Minibinder variants against a carboxymuconolactone decarboxylase-like domain-containing protein

The target is a carboxymuconolactone decarboxylase-like domain-containing protein from leotiomyceta.

Target sequence: MAQQPSDQVLLGAQMRREFMGKSYHLNCKRMSWLIIPQKDDIFSNTSREYIVEVCFSSYARPGLKFRDRSLMNIAILTALNRGPELRIHITAALHNGLTEEEICEACRHTMVYCGVPAGRDALLIASDVVSSVDNQRKA

Starting binder sequence: MEEAILAAMQGDIDALKPHKDNLYFVVDTVEDIVIDKHGLDPDNGDETKLITDIIREVLKRVAQ

Predicted complex (target, then binder):
């Protein structure tokens, strides 16, 4: 049996870098609301394995552009009330070419099915993310 | 320059050898090292491919 690193792992890691951009490194490594395990134990490695090999390799599939995947992620994470992940994916949406206006409209639109409190929270997170990205560009 | 970075991170490669059976941990750790310590820009198309090449090589070396 072969014991070589799978191309799927390397593909997934590369897709994560391309989809998330530099902001993934800044946000995931240093922010507590998206806890990516830094330890080599069974619990940390289980989530790392699925995220890299399975979830992010899915981003290599044709049929949806990264910006369209970002819109879908914003809607899903708003509906699930996943604030830390929503912050990460709004940051990724900016990286993938969505404008501030498009992100605002996406968050507003979630109110149609998620209600005003969920969409308002999404808008507040988007406002904070946009401010953070602007400050990084000026630095 | 892949070879220069690999040489500069030899101590990190040695520290990763106890984790050789967990390629996901090694992948994440090498990615962080080359971005944080060696200044590779994941938003640059050539440099993000270089990151993949370095990860691939470190995985080979820690398995030795």
């Amino acid at each position: 049996m072969a014991q070589q690193p799978s191309d799927q792992v390397l593909l997934g890691a590369q897709m994560r870098r391309e989809f998330m951009g530099k902001s993934y490194h800044l946000n995931c490594k240093r922010m507590s609301w998206l806890i990516i395990p830094q330890k080599d134990d069974i619990f940390s490695n289980t989530s790392r394995e699925y995220i890299v090999e399975v979830c992010f390799s899915s981003y290599a599939r044709p049929g949806l552009k990264f910006r369209d995947r970002s819109l879908m992620n914003i809607a899903i994470l708003t509906a699930l009330n996943r604030g830390p992940e929503l912050r990460i994916h709004i940051t990724a949406a900016l990286h993938n070419g969505l404008t501030e206006e498009e992100i605002c409209e996406a968050c507003r639109h979630t109110m149609v099915y998620c209600g005003v409190p969920a969409g308002r929270d999404a808008l507040l997170i988007a406002s904070d993310v946009v401010s953070s990205v602007d400050n990084q560009r000026k630095a | 320059m892949e070879e220069a970075i690999l040489a500069a991170m030899q101590g990190d490669i040695d520290a990763l050898k106890p984790h050789k059976d967990n390629l996901y941990f090694v992948v994440d750790t090498v990615e962080d090292i080359v971005i944080d310590k060696h200044g590779l820009d994941p938003d640059n198309g050539d440099e993000t491919k270089l990151i993949t090449d370095i990860i691939r090589e470190v995985l080979k070396r820690v398995a030795q």

All structures and binding outcomes reported here are computed predictions, not measurements.

Design 1 makes the substitutions N22R and T48S in the starting binder, which is the parent until a variant scores above it. The binder's loop residue N22 hydrogen-bonds to target D40 and N45, and its T48, in helix 3, to target R17. The design scores far below the parent. No reliable complex is predicted, so contacts cannot show which substitution is responsible.

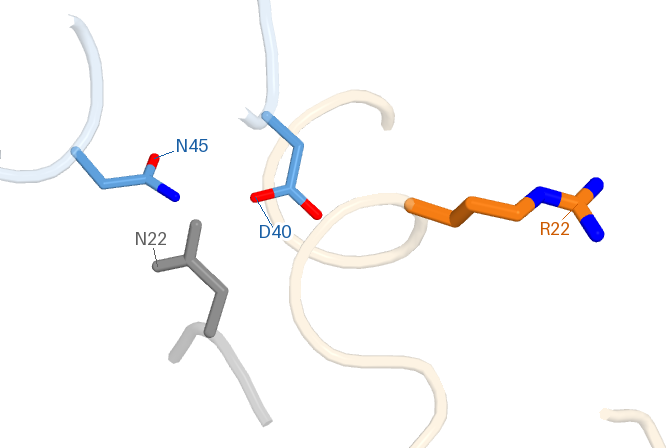
N22R is overlaid on the parent's pose near target D40 and N45, with the old side chain gray, the new one orange and target residues blue. The close-ups each come from a single predicted structure, whose polar contacts are dashed; some don't hold up in repeat predictions, and the text doesn't count them.

Design 2 combines N22K, at the same loop position beside target D40 and N45, with K49S in helix 3, where the lysine only grazes target Q14. It is a much poorer predicted binder, and its placement on the target is uncertain. Because K49 contributes so little contact, the loss of N22's hydrogen bonds is the likelier cause in this parent.

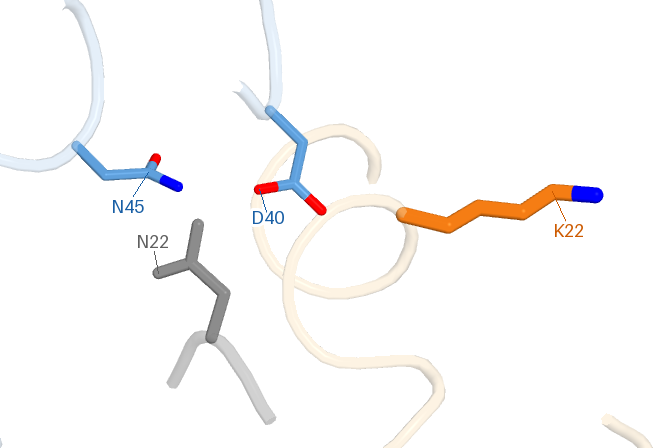
N22K is overlaid on the parent's pose beside target D40 and N45.

Design 3 carries Y24N, F25R and D43L. In binder helix 2, Y24 lies against target V9, R48, E49 and E53, hydrogen-bonding to the last, and F25 rests on target K39 and D40. The binder's loop residue D43 hydrogen-bonds to the backbone of target K22. The design is expected to be a far weaker binder. It has no dependable pose, plausibly because two aromatic rings and a hydrogen-bonding carboxylate disappear together.

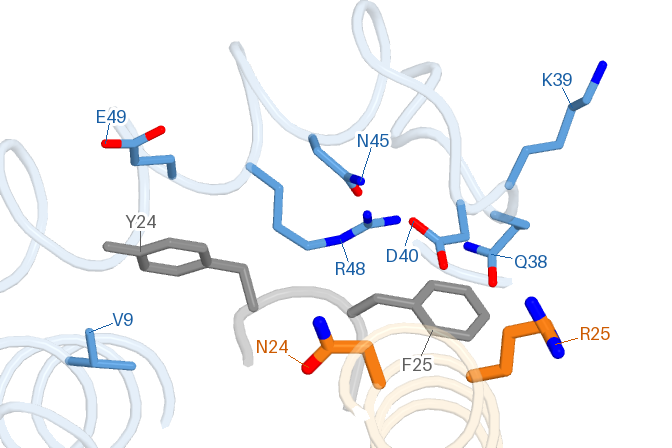
Y24N and F25R are placed on the parent's pose near target V9, K39, D40, R48 and E49.

Design 4 introduces F25K, T48Q and I51W. Binder F25 contacts target K39 and D40, while T48 and I51 in binder helix 3 both meet target R17. The variant scores far below the parent and cannot be placed reliably. Tryptophan may crowd target R17, and lysine may be repelled by target K39, though neither effect is isolated.

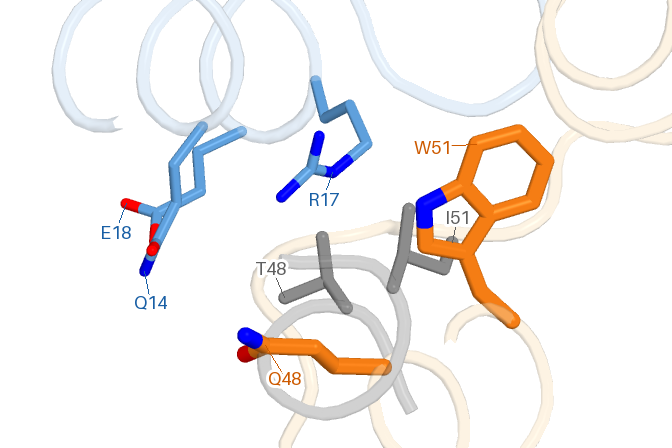
T48Q and I51W are overlaid on the parent's pose with target Q14, R17 and E18.

Design 5 makes N22M, Y24V and E31D. Binder N22 and Y24 supply hydrogen bonds to target D40, N45 and E53, and E31, in binder helix 2, forms salt bridges with target R16 and R17. A much weaker binder is predicted, with no settled binding mode. Methionine and valine cannot reproduce those hydrogen bonds, and the shorter aspartate may fall short of the arginines.

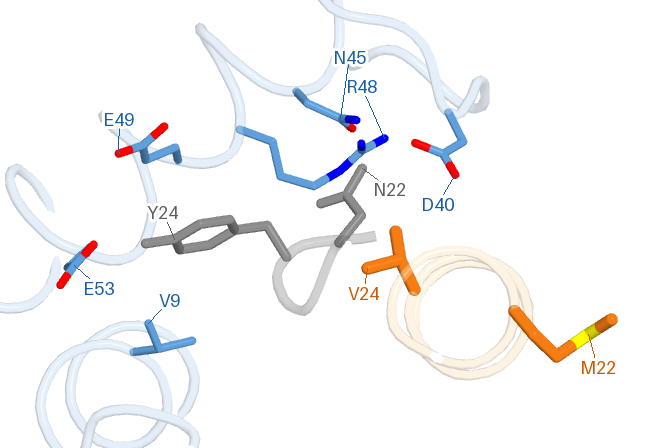
Y24V and N22M are placed on the parent's pose among target V9, D40, N45, R48, E49 and E53.

Design 6 combines F25T, P42E and I51Y. Binder F25 sits against target K39 and D40, the loop residue P42 against target R17 and K22, and I51 against target R17. This is a far poorer predicted binder than the parent. No trustworthy complex emerges, but a loop loosened by losing proline and a bulkier neighbor for target R17 are possible causes.

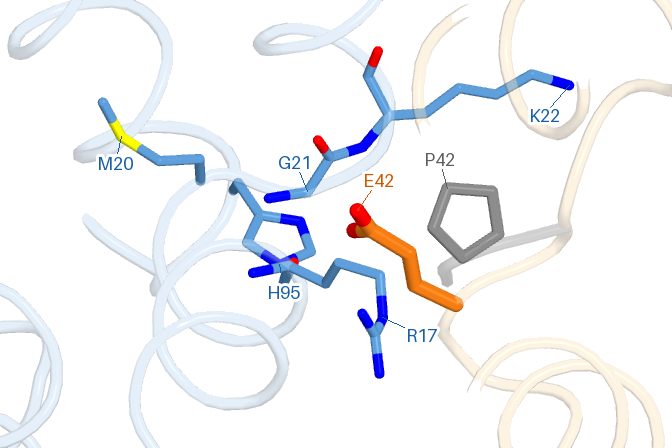
P42E is overlaid on the parent's pose near target R17, G21 and K22.

Design 7 makes E31Q, at the glutamate that bridges target R16 and R17, and I55M, at a helix 3 residue touching target L10. It scores about level with the parent, which is retained. Binder Q31 loses the salt bridges but hydrogen-bonds to target R17, and M55 reaches target A13 as well as L10. The added nonpolar contact may offset the lost charge pairing.

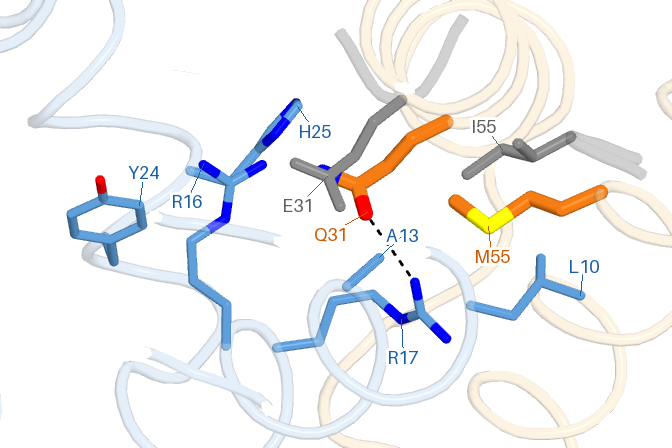
E31Q and I55M are shown with target L10, A13, R16 and R17.

Design 8 makes F25Y, at the ring resting on target K39 and D40, and T48D, at the threonine hydrogen-bonded to target R17. It is expected to be a stronger binder and becomes the parent. Binder Y25 keeps the same contacts, while D48 retains the backbone hydrogen bond to target R17 and adds a salt bridge to it. That pairing may outweigh the nearby negative charge of target E18 and lost contacts with target H25 and Q14, although the two substitutions are not tested separately.

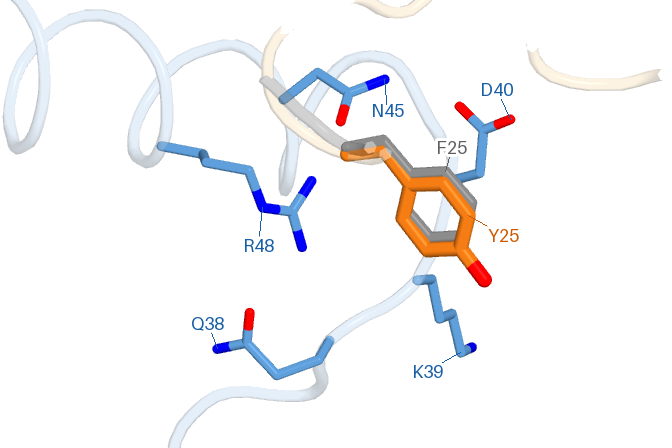
F25Y is shown with target Q38, K39, D40, N45 and R48.

Design 9 carries Y25N, P42W and D48R. In the new parent, Y25 contacts target K39 and D40, P42 lies against target R17 and K22, and D48 pairs with target R17. The design scores far below the parent, with no credible pose. An arginine facing target R17 probably replaces attraction with repulsion, and the other two changes may add to the cost.

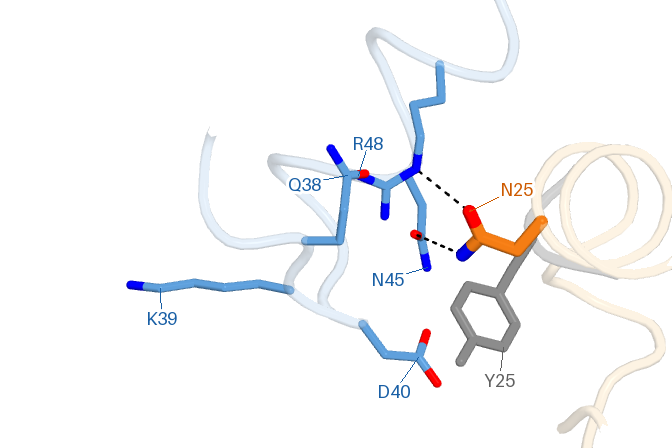
Y25N is shown near target K39, D40 and N45.

Design 10 introduces H19N, Y25I and I51N. The binder's loop residue H19 hydrogen-bonds to target D40, which binder Y25 also touches, and I51 lies along target R17. Predicted binding is much weaker, and the arrangement of the complex is unresolved. Every variant lacking an aromatic ring at binder position 25 has fared badly, which suggests that the ring matters, but each carries other substitutions too.

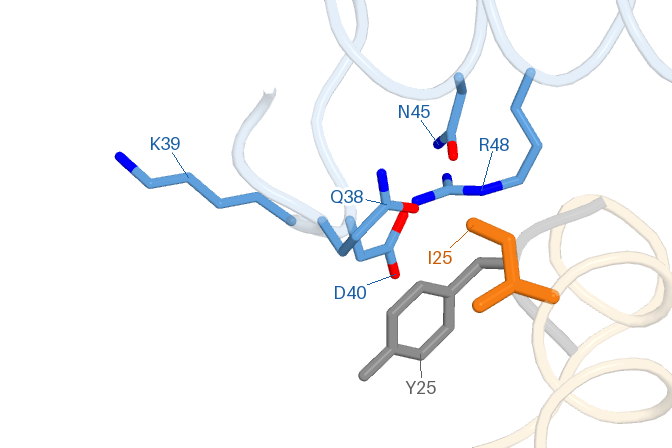
Y25I is overlaid on the parent's pose near target K39, D40 and N45.

Design 11 pairs P42I, in the loop against target R17 and K22, with R56K, where helix 3 touches target L10. It is a poorer predicted binder. Binder I42 keeps contact with target R17 but trades K22 for G21, and binder K56 still meets target L10. The loop may depend on proline's rigidity, or lysine may cover the leucine less well than arginine does.

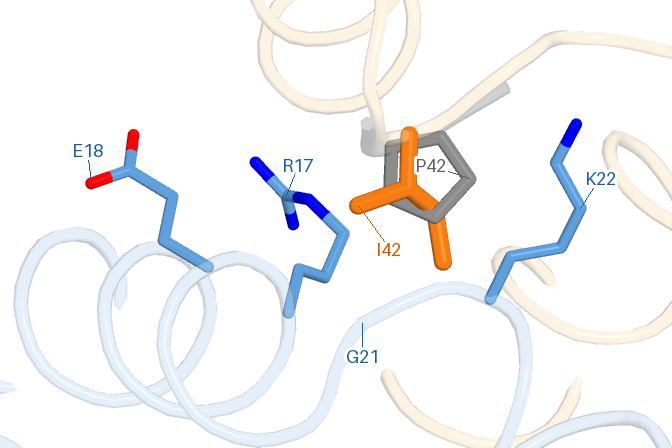
P42I is shown with target R17, E18, G21 and K22.

Design 12 makes D41T, at a loop residue that just brushes target K22, and R56E, again opposite target L10. It scores below the parent. Both new residues keep the old contacts, and binder P42 gains one with target G21, so the contacts do not explain the decline. Together with design 11, the result hints at a preference for arginine at binder position 56.

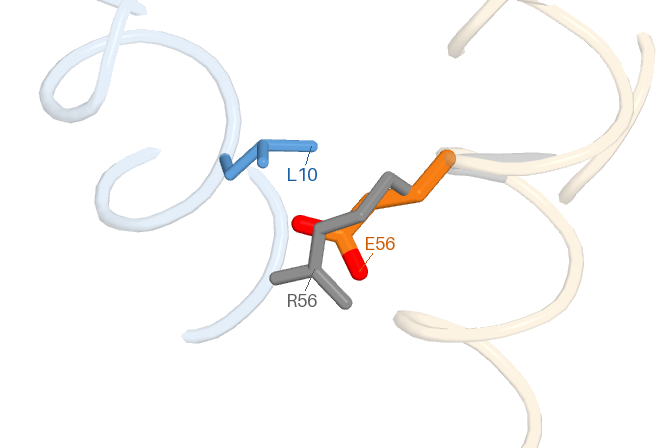
R56E is shown beside target L10.

Design 13 combines N22R, E31K and I55Q. In the parent, N22 hydrogen-bonds to target D40 and N45, E31 forms salt bridges with target R16, R17 and K29, and I55 touches target L10. The result is a better predicted binder, and all three substitutions are carried forward. Binder R22 forms a salt bridge with target D40 and Q55 a hydrogen bond with target R17, whereas K31 sits close to the like charge of target R16. Elsewhere, binder L23 gains contact with target S6, and binder H19 leaves target D40. The new polar bonds may more than compensate for the charge reversal. N22R also appears in design 1, so its companions or its background evidently matter.

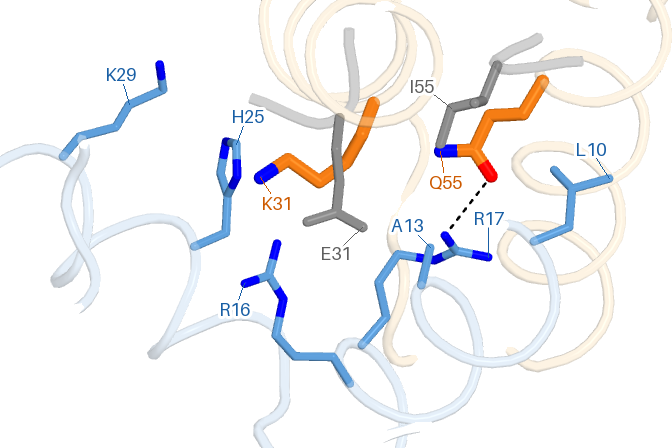
E31K and I55Q are shown with target L10, R16, R17 and K29.

Design 14 makes I35L, where helix 2 rests on target H25, and D43Y, at the loop residue bonded to the backbone of target K22. It is expected to be a far weaker binder, and no convincing complex forms in the model. A bulky ring probably cannot take over the small aspartate's hydrogen bond, though leucine's different branching could also contribute.

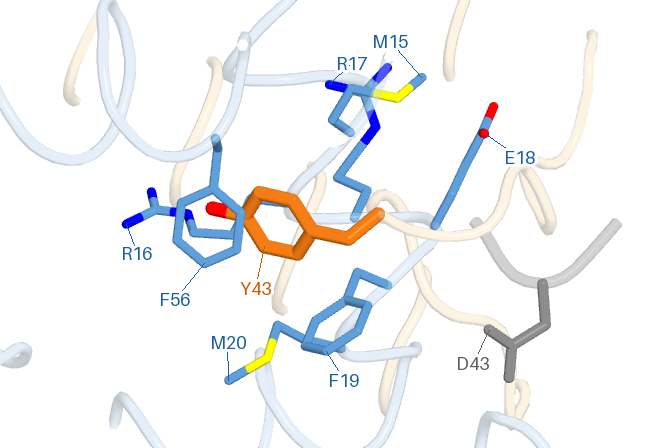
D43Y is overlaid on the parent's pose with target M15 through M20 and F56.

Design 15 makes Y24T and K31E. In the parent, Y24 contacts target R48, E49 and V52, and K31 lies near target R16. This variant scores above the parent and replaces it. Binder T24 keeps the same partners with a smaller side chain, and the restored E31 again forms salt bridges with target R16 and R17, while binder D36 loses its hydrogen bond to target H25. Turning repulsion into attraction is a likely reason for the gain, but the threonine's share cannot be separated.

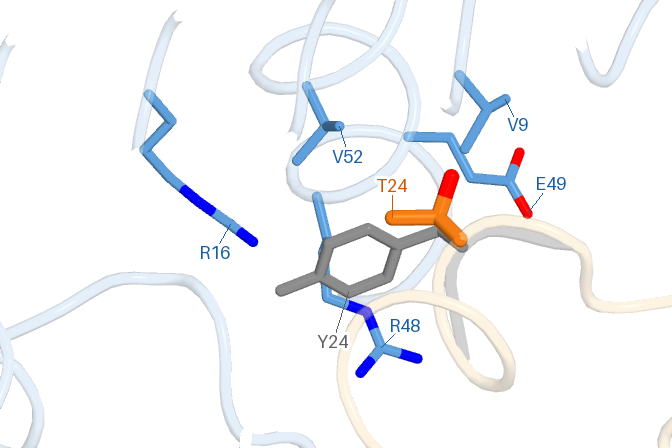
Y24T is shown with target V9, R16, R48, E49 and V52.

Design 16 introduces R22Q and L23R. Binder R22 now only skims target N45, and L23, in helix 2, lies against target P5 and S6. Predicted binding is essentially unchanged, and the parent stays. Binder Q22 hydrogen-bonds to target N45, and R23 exchanges the leucine's contacts for a salt bridge with target D7, apparently an even trade.

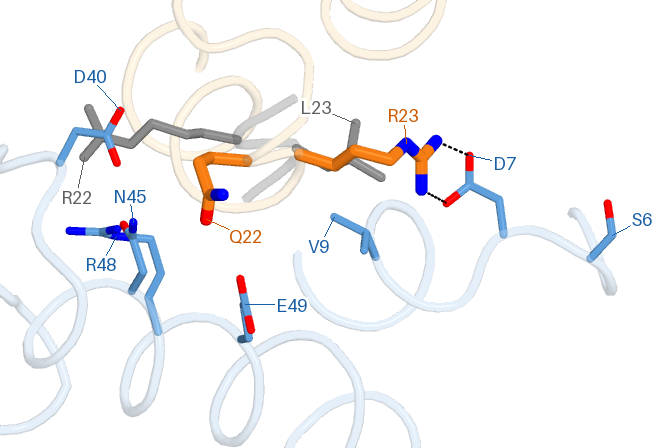
L23R and R22Q are shown with target S6, D7, D40 and N45.

Design 17 makes D28S and D36A in helix 2. Binder D28 forms a salt bridge with target R16, while D36 has only marginal contact with target H25. The design is a much poorer predicted binder and lacks a reliable pose. Loss of the salt bridge is the likelier cause, although removing two negative charges may also reduce attraction to this basic patch.

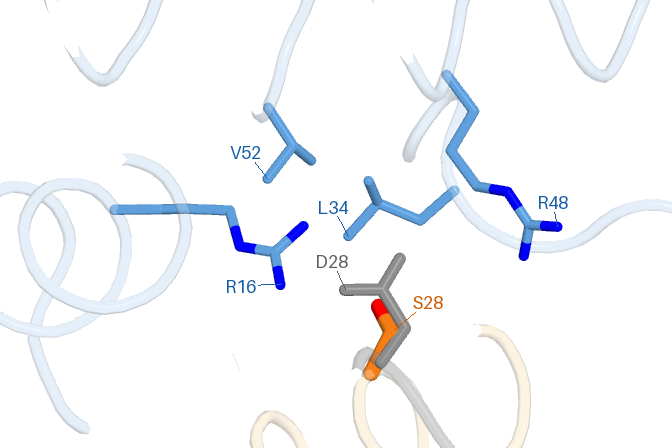
D28S is overlaid on the parent's pose near target R16, L34, R48 and V52.

Design 15 is the best overall. It differs from the starting binder by N22R, Y24T, F25Y, T48D and I55Q, scores far above it, and has a confidently predicted interface.

Final binder sequence: MEEAILAAMQGDIDALKPHKDRLTYVVDTVEDIVIDKHGLDPDNGDEDKLITDIQREVLKRVAQ

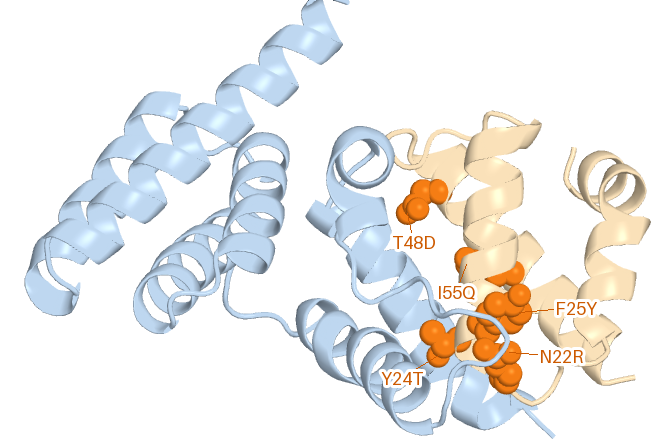
The final complex is shown with the target pale blue, the binder pale orange and the side chains that differ from the start as orange spheres.

The predictions favor a binder that surrounds target R16 and R17 with acidic and polar side chains. Binder D28, E31 and D48 supply the salt bridges, T52 and Q55 add hydrogen bonds, and P42 and I51 provide compact nonpolar surfaces against target R17. Nearby, binder D32 pairs with target K29, D43 bonds to the backbone of target K22, and I35 rests on target H25. Binder L23, V27, R56 and L59 cover the largely nonpolar stretch formed by target P5, S6, V9 and L10, and a small threonine suffices at binder position 24 against target R48, E49 and V52.

The predictions also lean toward an aromatic ring at binder position 25 and arginine at 56, while positions 22, 23 and 55 accept more than one kind of side chain in suitable combinations. They disfavor removing the acid at 28, placing a positive charge at 48 and probably at 31, and replacing P42, D43 or I51. Because every variant changes several residues at once, each of these preferences remains an inference.